# Designing a minibinder against a bacterial PAS domain protein

The target is a PAS domain-containing protein from Alphaproteobacteria. Its site spans a helix near the N-terminus, several strands and the neighboring loops.

Target sequence: MPVPYSKLLRHILLVDVAEGQHKLRVRLMGTRLVNCFDRDLTGQILQNTGSDPLGSVLAGYCRSALQERHPVAFGPMQCHMQDNDVLIHETLALPLSADMMRINMILMGISSQPRSAIGPLAG

The starting binder has 79 residues: DEKVIKIAYKLIQKYEEEGDDENFEVVVFLVIFKALSIVLGKKFRFFNIDYEELREYKKIYKDNKDLKELLDEIDLEEE

The predicted pose of the binder on its target:
């Protein structure tokens, strides 16, 4: 019996929301995302800082979902990574809540690939 | 949909605490599937979740009372 157990979790970023919605902590980062972004953000706080462009973009996605309180979509967007690599990503961010009074968690599904892996024919 | 949001939060917390990766994956799939139906255009080129996979999940997990609650909120009413 095939359980499609690993396909989507590899592309998931799960973020806990605390302290009046200003603290965004990565609870889980899928292994495909770790490979594509070349970093593991698990346990880290997502902040809008110039020193981490990826973390800043992801924080922005989370804040948009918090503000909208419904699923929001982003991209396709380019992100320049190491050594002239260009990462193309599309993101779905979903606010989750125990009681719909306060958003407690953001579930993000991120489709991320280097531009070379997608190629011109993907466009 | 607020019902999906609350049920998903509950089940994600439950299955993460229990270490139940199988059911965690199912919840994530169902929530992503629902979110894609809400986000018009389905513009994600990589997340090609189709209704055949949803139908398989409904067959496999129909007797799981927790997942059934979420499954009932997802998209079978559109058939």
């Amino acid at each position: 019996m095939p359980v499609p157990y690993s396909k989507l979790l590899r592309h998931i970023l799960l973020v806990d929301v605390a302290e009046g919605q200003h603290k965004l902590r990565v609870r889980l980062m899928g292994t495909r995302l770790v490979n594509c972004f070349d970093r593991d953000l698990t346990g880290q706080i997502l902040q809008n800082t110039g020193s981490d462009p990826l973390g800043s973009v992801l924080a922005g996605y989370c804040r948009s979902a918090l503000q909208e309180r419904h699923p929001v979509a982003f991209g396709p967007m380019q992100c320049h990574m190491q050594d002239n690599d260009v990462l193309i990503h599309e993101t779905l961010a979903l606010p989750l809540s125990a009681d719909m009074m306060r958003i407690n968690m953001i579930l993000m599904g991120i489709s991320s690939q280097p531009r070379s892996a997608i190629g011109p024919l993907a466009g | 949909d607020e019902k999906v949001i609350k049920i998903a939060y509950k089940l994600i917390q439950k299955y993460e605490e229990e270490g139940d990766d199988e059911n965690f994956e199912v919840v994530v799939f169902l929530v992503i599937f629902k979110a894609l139906s809400i986000v018009l255009g389905k513009k994600f080129r990589f997340f090609n979740i189709d209704y055949e996979e949803l139908r398989e999940y409904k067959k496999i997990y129909k007797d799981n009372k927790d997942l059934k609650e979420l499954l009932d909120e997802i998209d079978l009413e559109e058939e």

All structures and binding changes here are computed, and no measurement has confirmed them. Each trial makes several swaps in the binder and is compared with the baseline, the best design up to that point.

## Helix 2 and its neighbors

Trial 1. What do E16I in helix 1 and K34Y and I38M in helix 2 do?

Prediction: Together they stabilize the complex, and this design becomes the baseline. I16 gives up a salt bridge to target R27 and only grazes that residue and L14. Y34 reaches target L94, where lysine had no lasting partner, while M38 keeps the contact with target P71. Covering leucine with a ring may outweigh the lost charge pair, but no swap is tested alone.

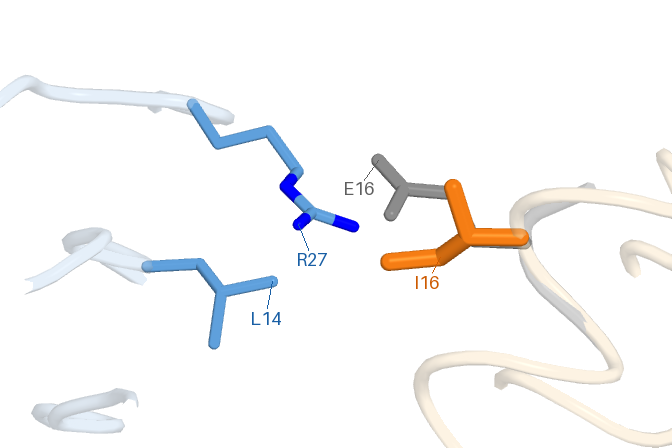
E16I beside target L14 and R27, with the old side chain gray, the new one orange and target residues blue. In every panel, a dashed line is a polar contact in that particular model; only those that persist from model to model count as bonds in the text.

Trial 2. What about F46W in the loop after helix 2, with E53R in helix 3?

Prediction: The design ranks level, so the baseline stays. W46 retains target I88, E90, S111 and I118 but loses V3, H89 and Q113, and R53 only brushes target Y5. The larger ring seems to offer nothing extra.

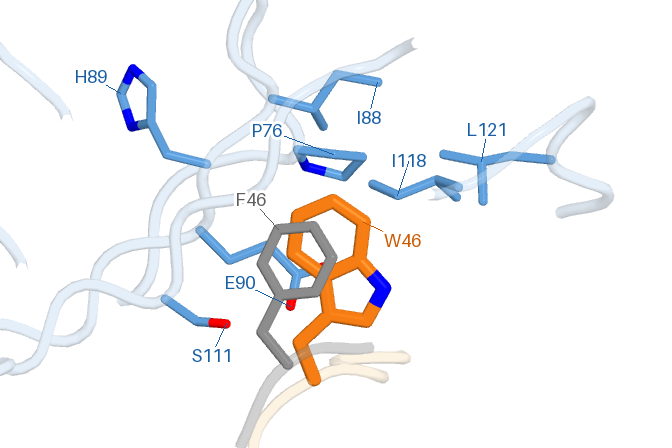
F46W near target I88, E90, S111 and I118.

Trial 3. How do F29Y and A35L in helix 2 fare with R45E in the loop?

Prediction: They come out far behind. Y29 keeps target L8 but loses Y5. L35 reaches target L94 as binder V31 and Y34 lose it, which suggests crowding. E45 drops the backbone hydrogen bond to target E90, whose negative charge may repel it.

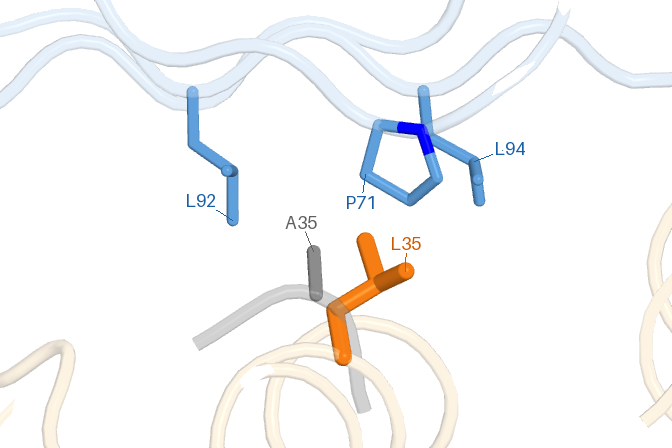
A35L among target P71, L92 and L94.

Trial 4. What follows from V31P in helix 2 and F46N in the loop?

Prediction: The design ranks far lower, and its position on the target is uncertain. V31 lay against target L94 and L107, and F46 covered a patch including target I88 and I118. Proline lacks the backbone NH a helix needs, making it a plausible cause.

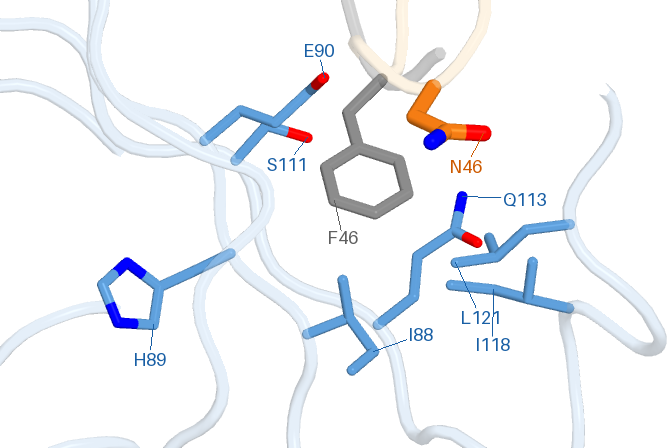
F46N by target I88, E90, S111 and Q113.

Trial 5. How do F24G and Y34E in helix 2 combine with the loop swap F46M?

Prediction: They destabilize the complex. G24 loses target L28 and hardly reaches L9, E34 leaves target L94, and M46 shifts toward target T91 and L92. Removing three rings probably leaves nonpolar surface uncovered, and glycine may also loosen the helix.

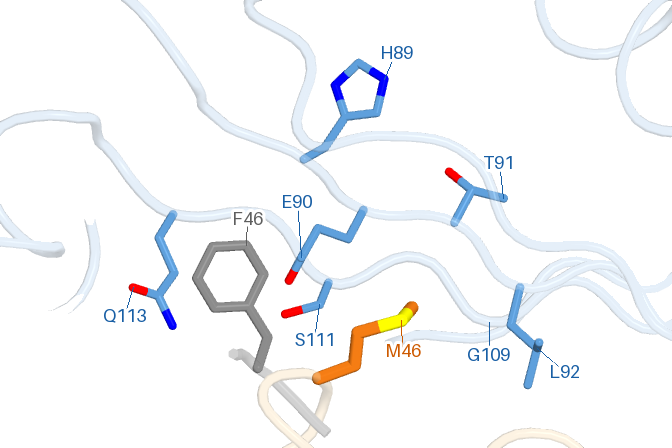
M46, replacing F46, near target E90, T91 and L92.

## The target's N-terminal helix and strands

Trial 6. What happens with E25M in helix 2 and I49W in the loop?

Prediction: The pair comes out behind. M25 adds target Y5 to its contact with L9. W49 reaches target L8, which isoleucine did not, but binder F47 loses it. The added bulk may simply displace existing packing.

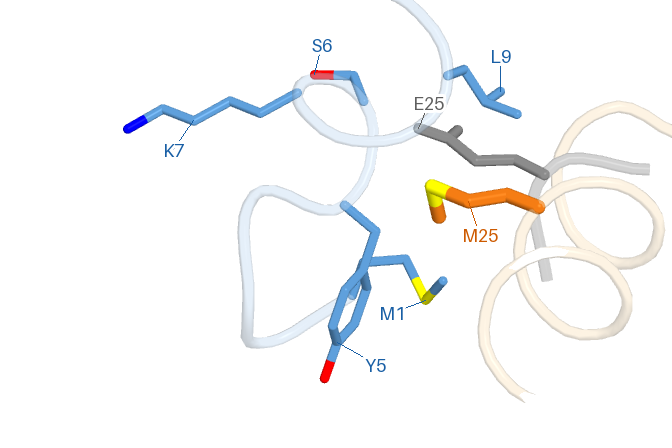
E25M alongside target Y5, S6 and L9.

Trial 7. What is the effect of Y9L in helix 1 with F24V and E25F in helix 2?

Prediction: This variant falls far behind, with no reliable placement. Y9 spanned target L96, S97, A98, N104 and M105, while F24 and E25 both met target L9. Two separate patches change at once, so the cause is unclear.

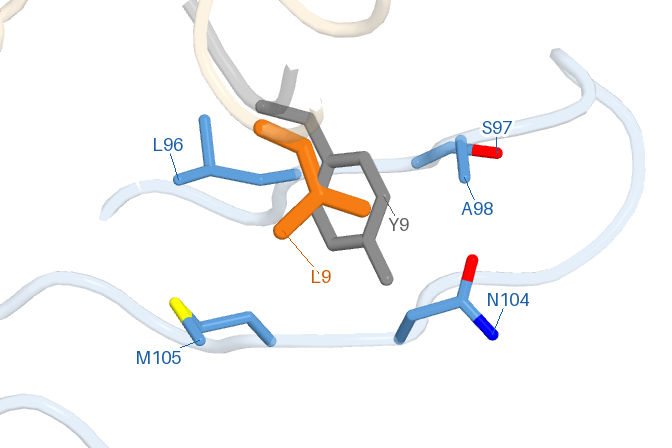
Y9L by target L96, S97, A98, N104 and M105.

Trial 8. Where do I5Q in helix 1 and V31L in helix 2 leave the design?

Prediction: Its rank is essentially unchanged. Q5 keeps target L96, loses S97 and M100, and hydrogen-bonds to the backbone of target R69, perhaps an even trade. L31 meets target L94 and L107 as valine did, so a slightly larger nonpolar group seems to fit.

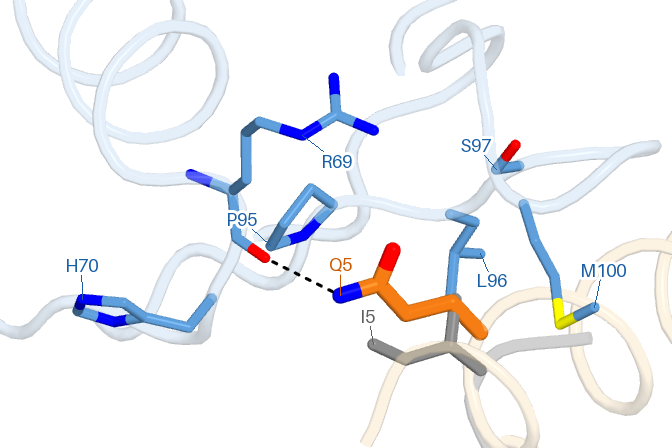
I5Q near target R69, P95 and L96.

Trial 9. What comes of I32Q in helix 2 and R45L in the loop?

Prediction: Neither design pulls ahead. I32 rested against target I12, L92 and L107, whereas polar Q32 only skims this area. L45 preserves the backbone hydrogen bond to target E90 and adds P76, possibly compensating.

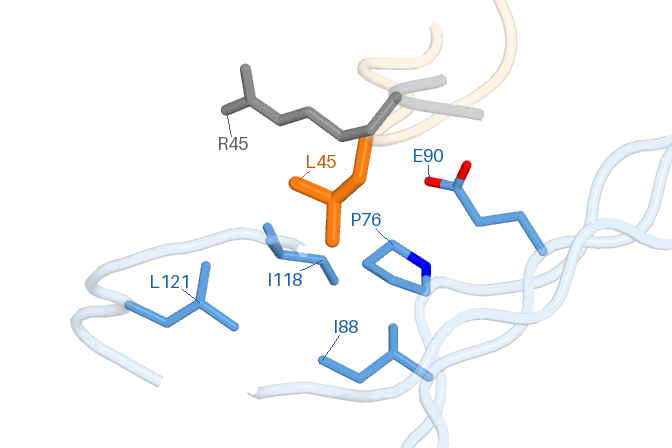
R45L next to target P76 and E90.

## Helix 1 and the middle of helix 2

Trial 10. How does the binder respond to K6R and Y9T in helix 1 and Y34L in helix 2?

Prediction: It ranks lower. R6 keeps target M100 but loses A98 and D99. T9 hydrogen-bonds to the backbone of target S97 yet falls short of N104 and M105, and L34 leaves target L94. The tyrosines' reach may be what is missing.

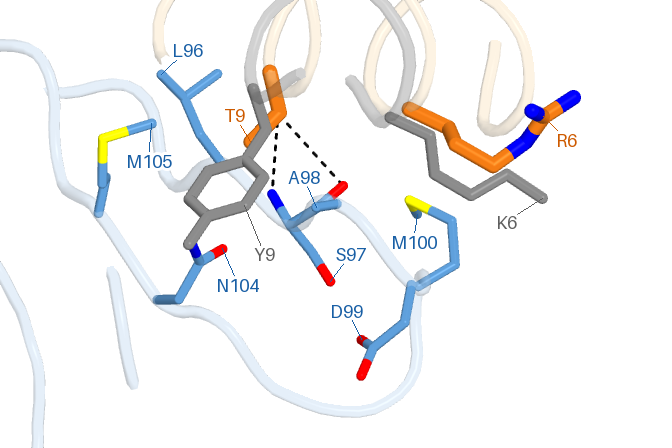
Y9T and K6R along target L96 to M100.

Trial 11. What do E2A, A8K and I12A, all in helix 1, do?

Prediction: They strongly destabilize the complex, and no dependable arrangement emerges. E2 touched target M100, I12 met target M105, and A8 sat just within reach of target L96. Lysine may be too large and charged for that spot, while A12 may leave a gap.

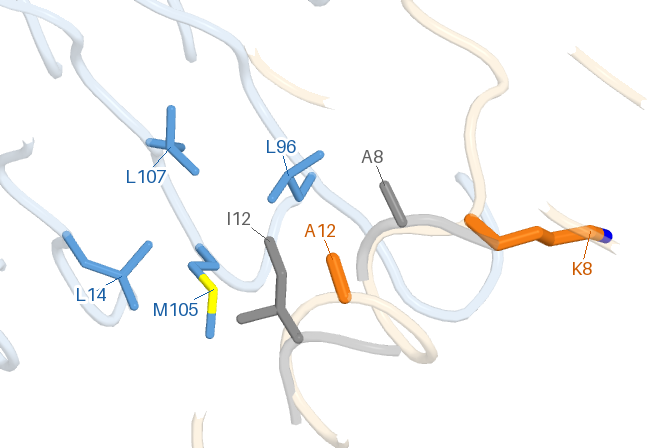
I12A and A8K near target L96 and M105, with the variant laid onto the earlier design's pose.

Trial 12. What if I5Q in helix 1 is paired with E53I in helix 3?

Prediction: The result is a tie with the baseline. Q5 hydrogen-bonds to the backbones of target R69 and P95 while keeping L96 and M100. I53 loses target Y5 and just grazes P4, which suggests a peripheral position.

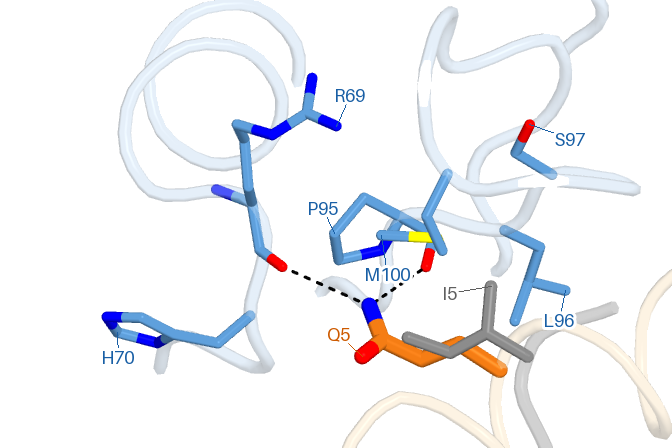
I5Q beside target R69, P95, L96 and M100.

Trial 13. How do E2L in helix 1 and A35I in helix 2 compare?

Prediction: They come out behind. L2 touches target M100 as glutamate did, but I35 exchanges target P71 and L92 for L94. Both enlargements of A35 occur in lower-ranking designs, hinting at a tight space.

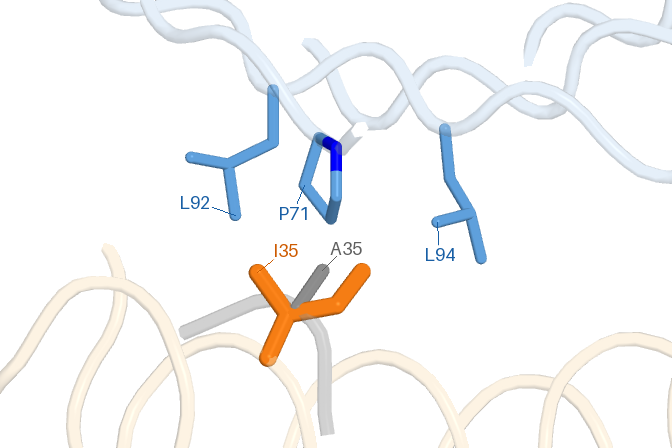
A35I facing target P71, L92 and L94.

Trial 14. What about I5F in helix 1 with E25R and I32T in helix 2?

Prediction: The set destabilizes the complex. F5 gains target P71 and loses S97 and M100, while binder M38 loses P71. R25 stays against target L9. The smaller T32 trades target I12, L92 and L107 for L8, probably thinning the nonpolar packing.

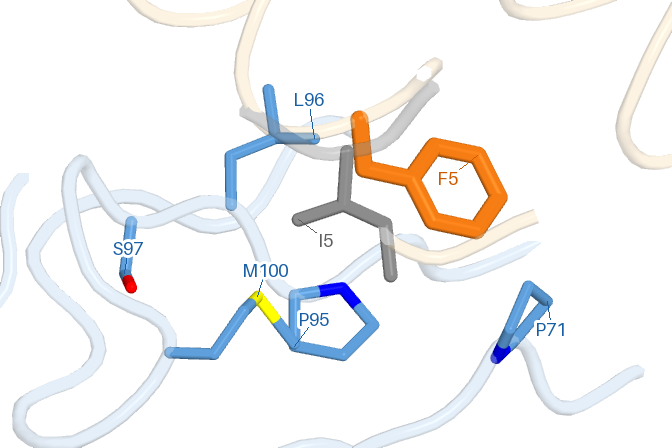
I5F near target P71 and L96.

## The loop after helix 2 and the strands it faces

Trial 15. What results from F24A in helix 2 and F46D in the loop?

Prediction: The ranking holds about steady. A24 loses target L28 and most of its contact with L9. D46 leaves target I88, E90 and I118 but touches H11 and hydrogen-bonds to S111. These polar contacts may compensate, and neither ring appears indispensable.

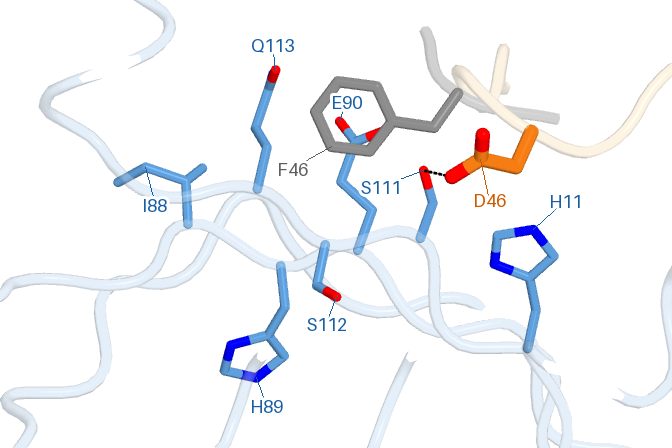
F46D close to target H11 and S111.

Trial 16. How do Y9L in helix 1, F29Y in helix 2 and F47G in the loop fare?

Prediction: The design ranks lower. L9 and Y29 in the binder keep their predecessors' partners, but G47 abandons target V3, L8, G109, I110 and S111. Losing this ring, which links the target's helix and strand, is the likeliest explanation.

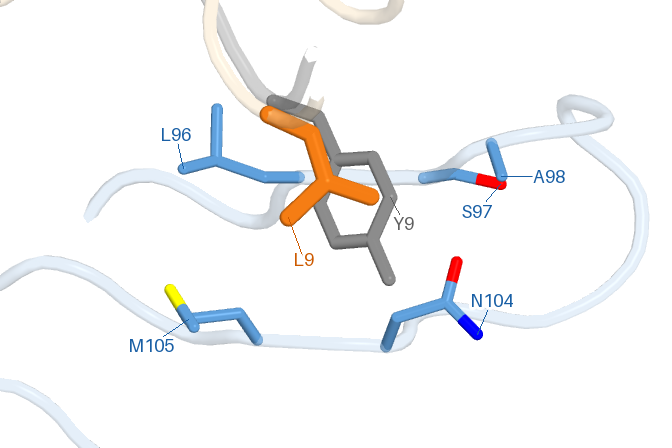
Y9L against target L96, S97, A98, N104 and M105.

Trial 17. What changes with I32F in helix 2 and R45K in the loop?

Prediction: This pair falls behind. K45 keeps the backbone hydrogen bond to target E90. F32 retains target L92 but swaps I12 and L107 for L8 and G109, so a flat ring may fit this hollow poorly.

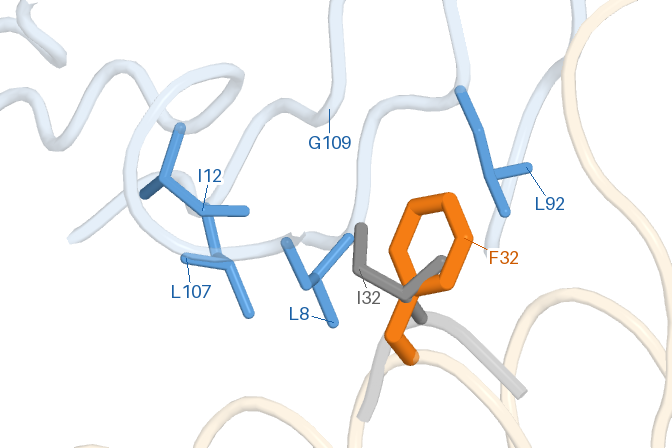
I32F among target L8, I12, L92, L107 and G109.

## The start of helix 1

Trial 18. What do E2K and I5Q do together?

Prediction: They come out ahead and form the new baseline. Both residues hydrogen-bond to the backbone of target R69 and keep M100. Q5 also bonds to the backbone of target P95 and touches L94 and L96. I5Q gave level results with other partners, so K2 or the pairing may be responsible, despite the lysine's positive charge lying near that of R69.

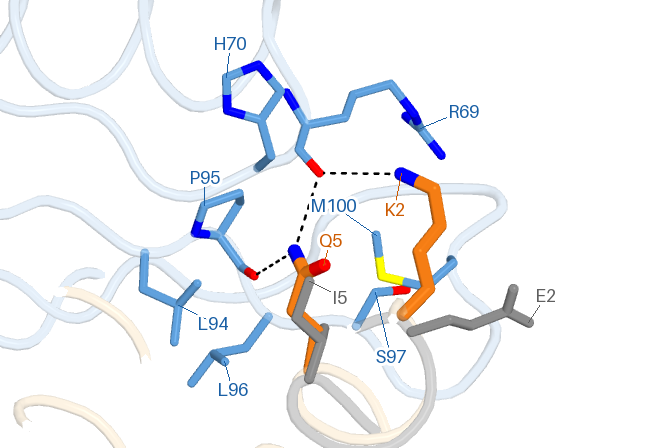
E2K and I5Q near target R69, P95 and M100.

Trial 19. What is the effect of Q5K in helix 1 with F46N in the loop?

Prediction: The swaps destabilize the complex. K5 loses the hydrogen bonds to target R69 and P95, though its backbone bonds to S97. N46 hydrogen-bonds to target S111 but leaves E90, Q113 and I118. Since D46 was tolerated, losing the glutamine may matter more.

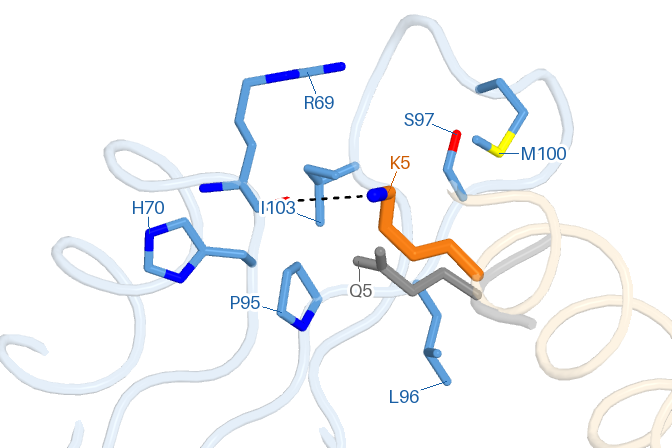
Q5K by target R69, P95, L96 and S97.

## What this target wants

The best design is that of trial 18. It carries E2K, I5Q, E16I, K34Y and I38M, ranks higher than the start and has a confidently predicted interface.

Final sequence: DKKVQKIAYKLIQKYIEEGDDENFEVVVFLVIFYALSMVLGKKFRFFNIDYEELREYKKIYKDNKDLKELLDEIDLEEE

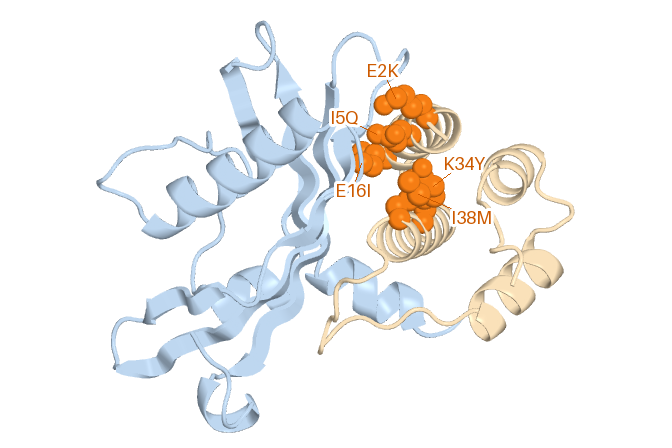
The final complex, with the target pale blue, the binder pale orange and side chains that differ from the start as orange spheres.

The predictions favor a largely nonpolar center with hydrogen bonds at its edge, though grouped swaps make each preference an inference. In binder helix 1, they favor K2 and Q5 together, bonding to the target backbone at R69 and P95, with Y9 along target L96 to A98 and I12 against target M105.

In helix 2, they favor valine or leucine at 31, isoleucine at 32 (glutamine is tolerated), a small residue at 35, and Y34 over target L94. Every design replacing E25 ranks lower, although its contacts do not explain why. In the following loop, the predictions favor the F47 ring between target L8 and G109 to S111, and a backbone hydrogen bond from position 45 to target E90. Positions 24, 46 and 53 accept some quite different side chains.

The predictions argue against proline within helix 2, bulk at 35, a ring at 32, lysine at 5 or 8, glutamate at 45 and stripping the side chains at 12 or 47.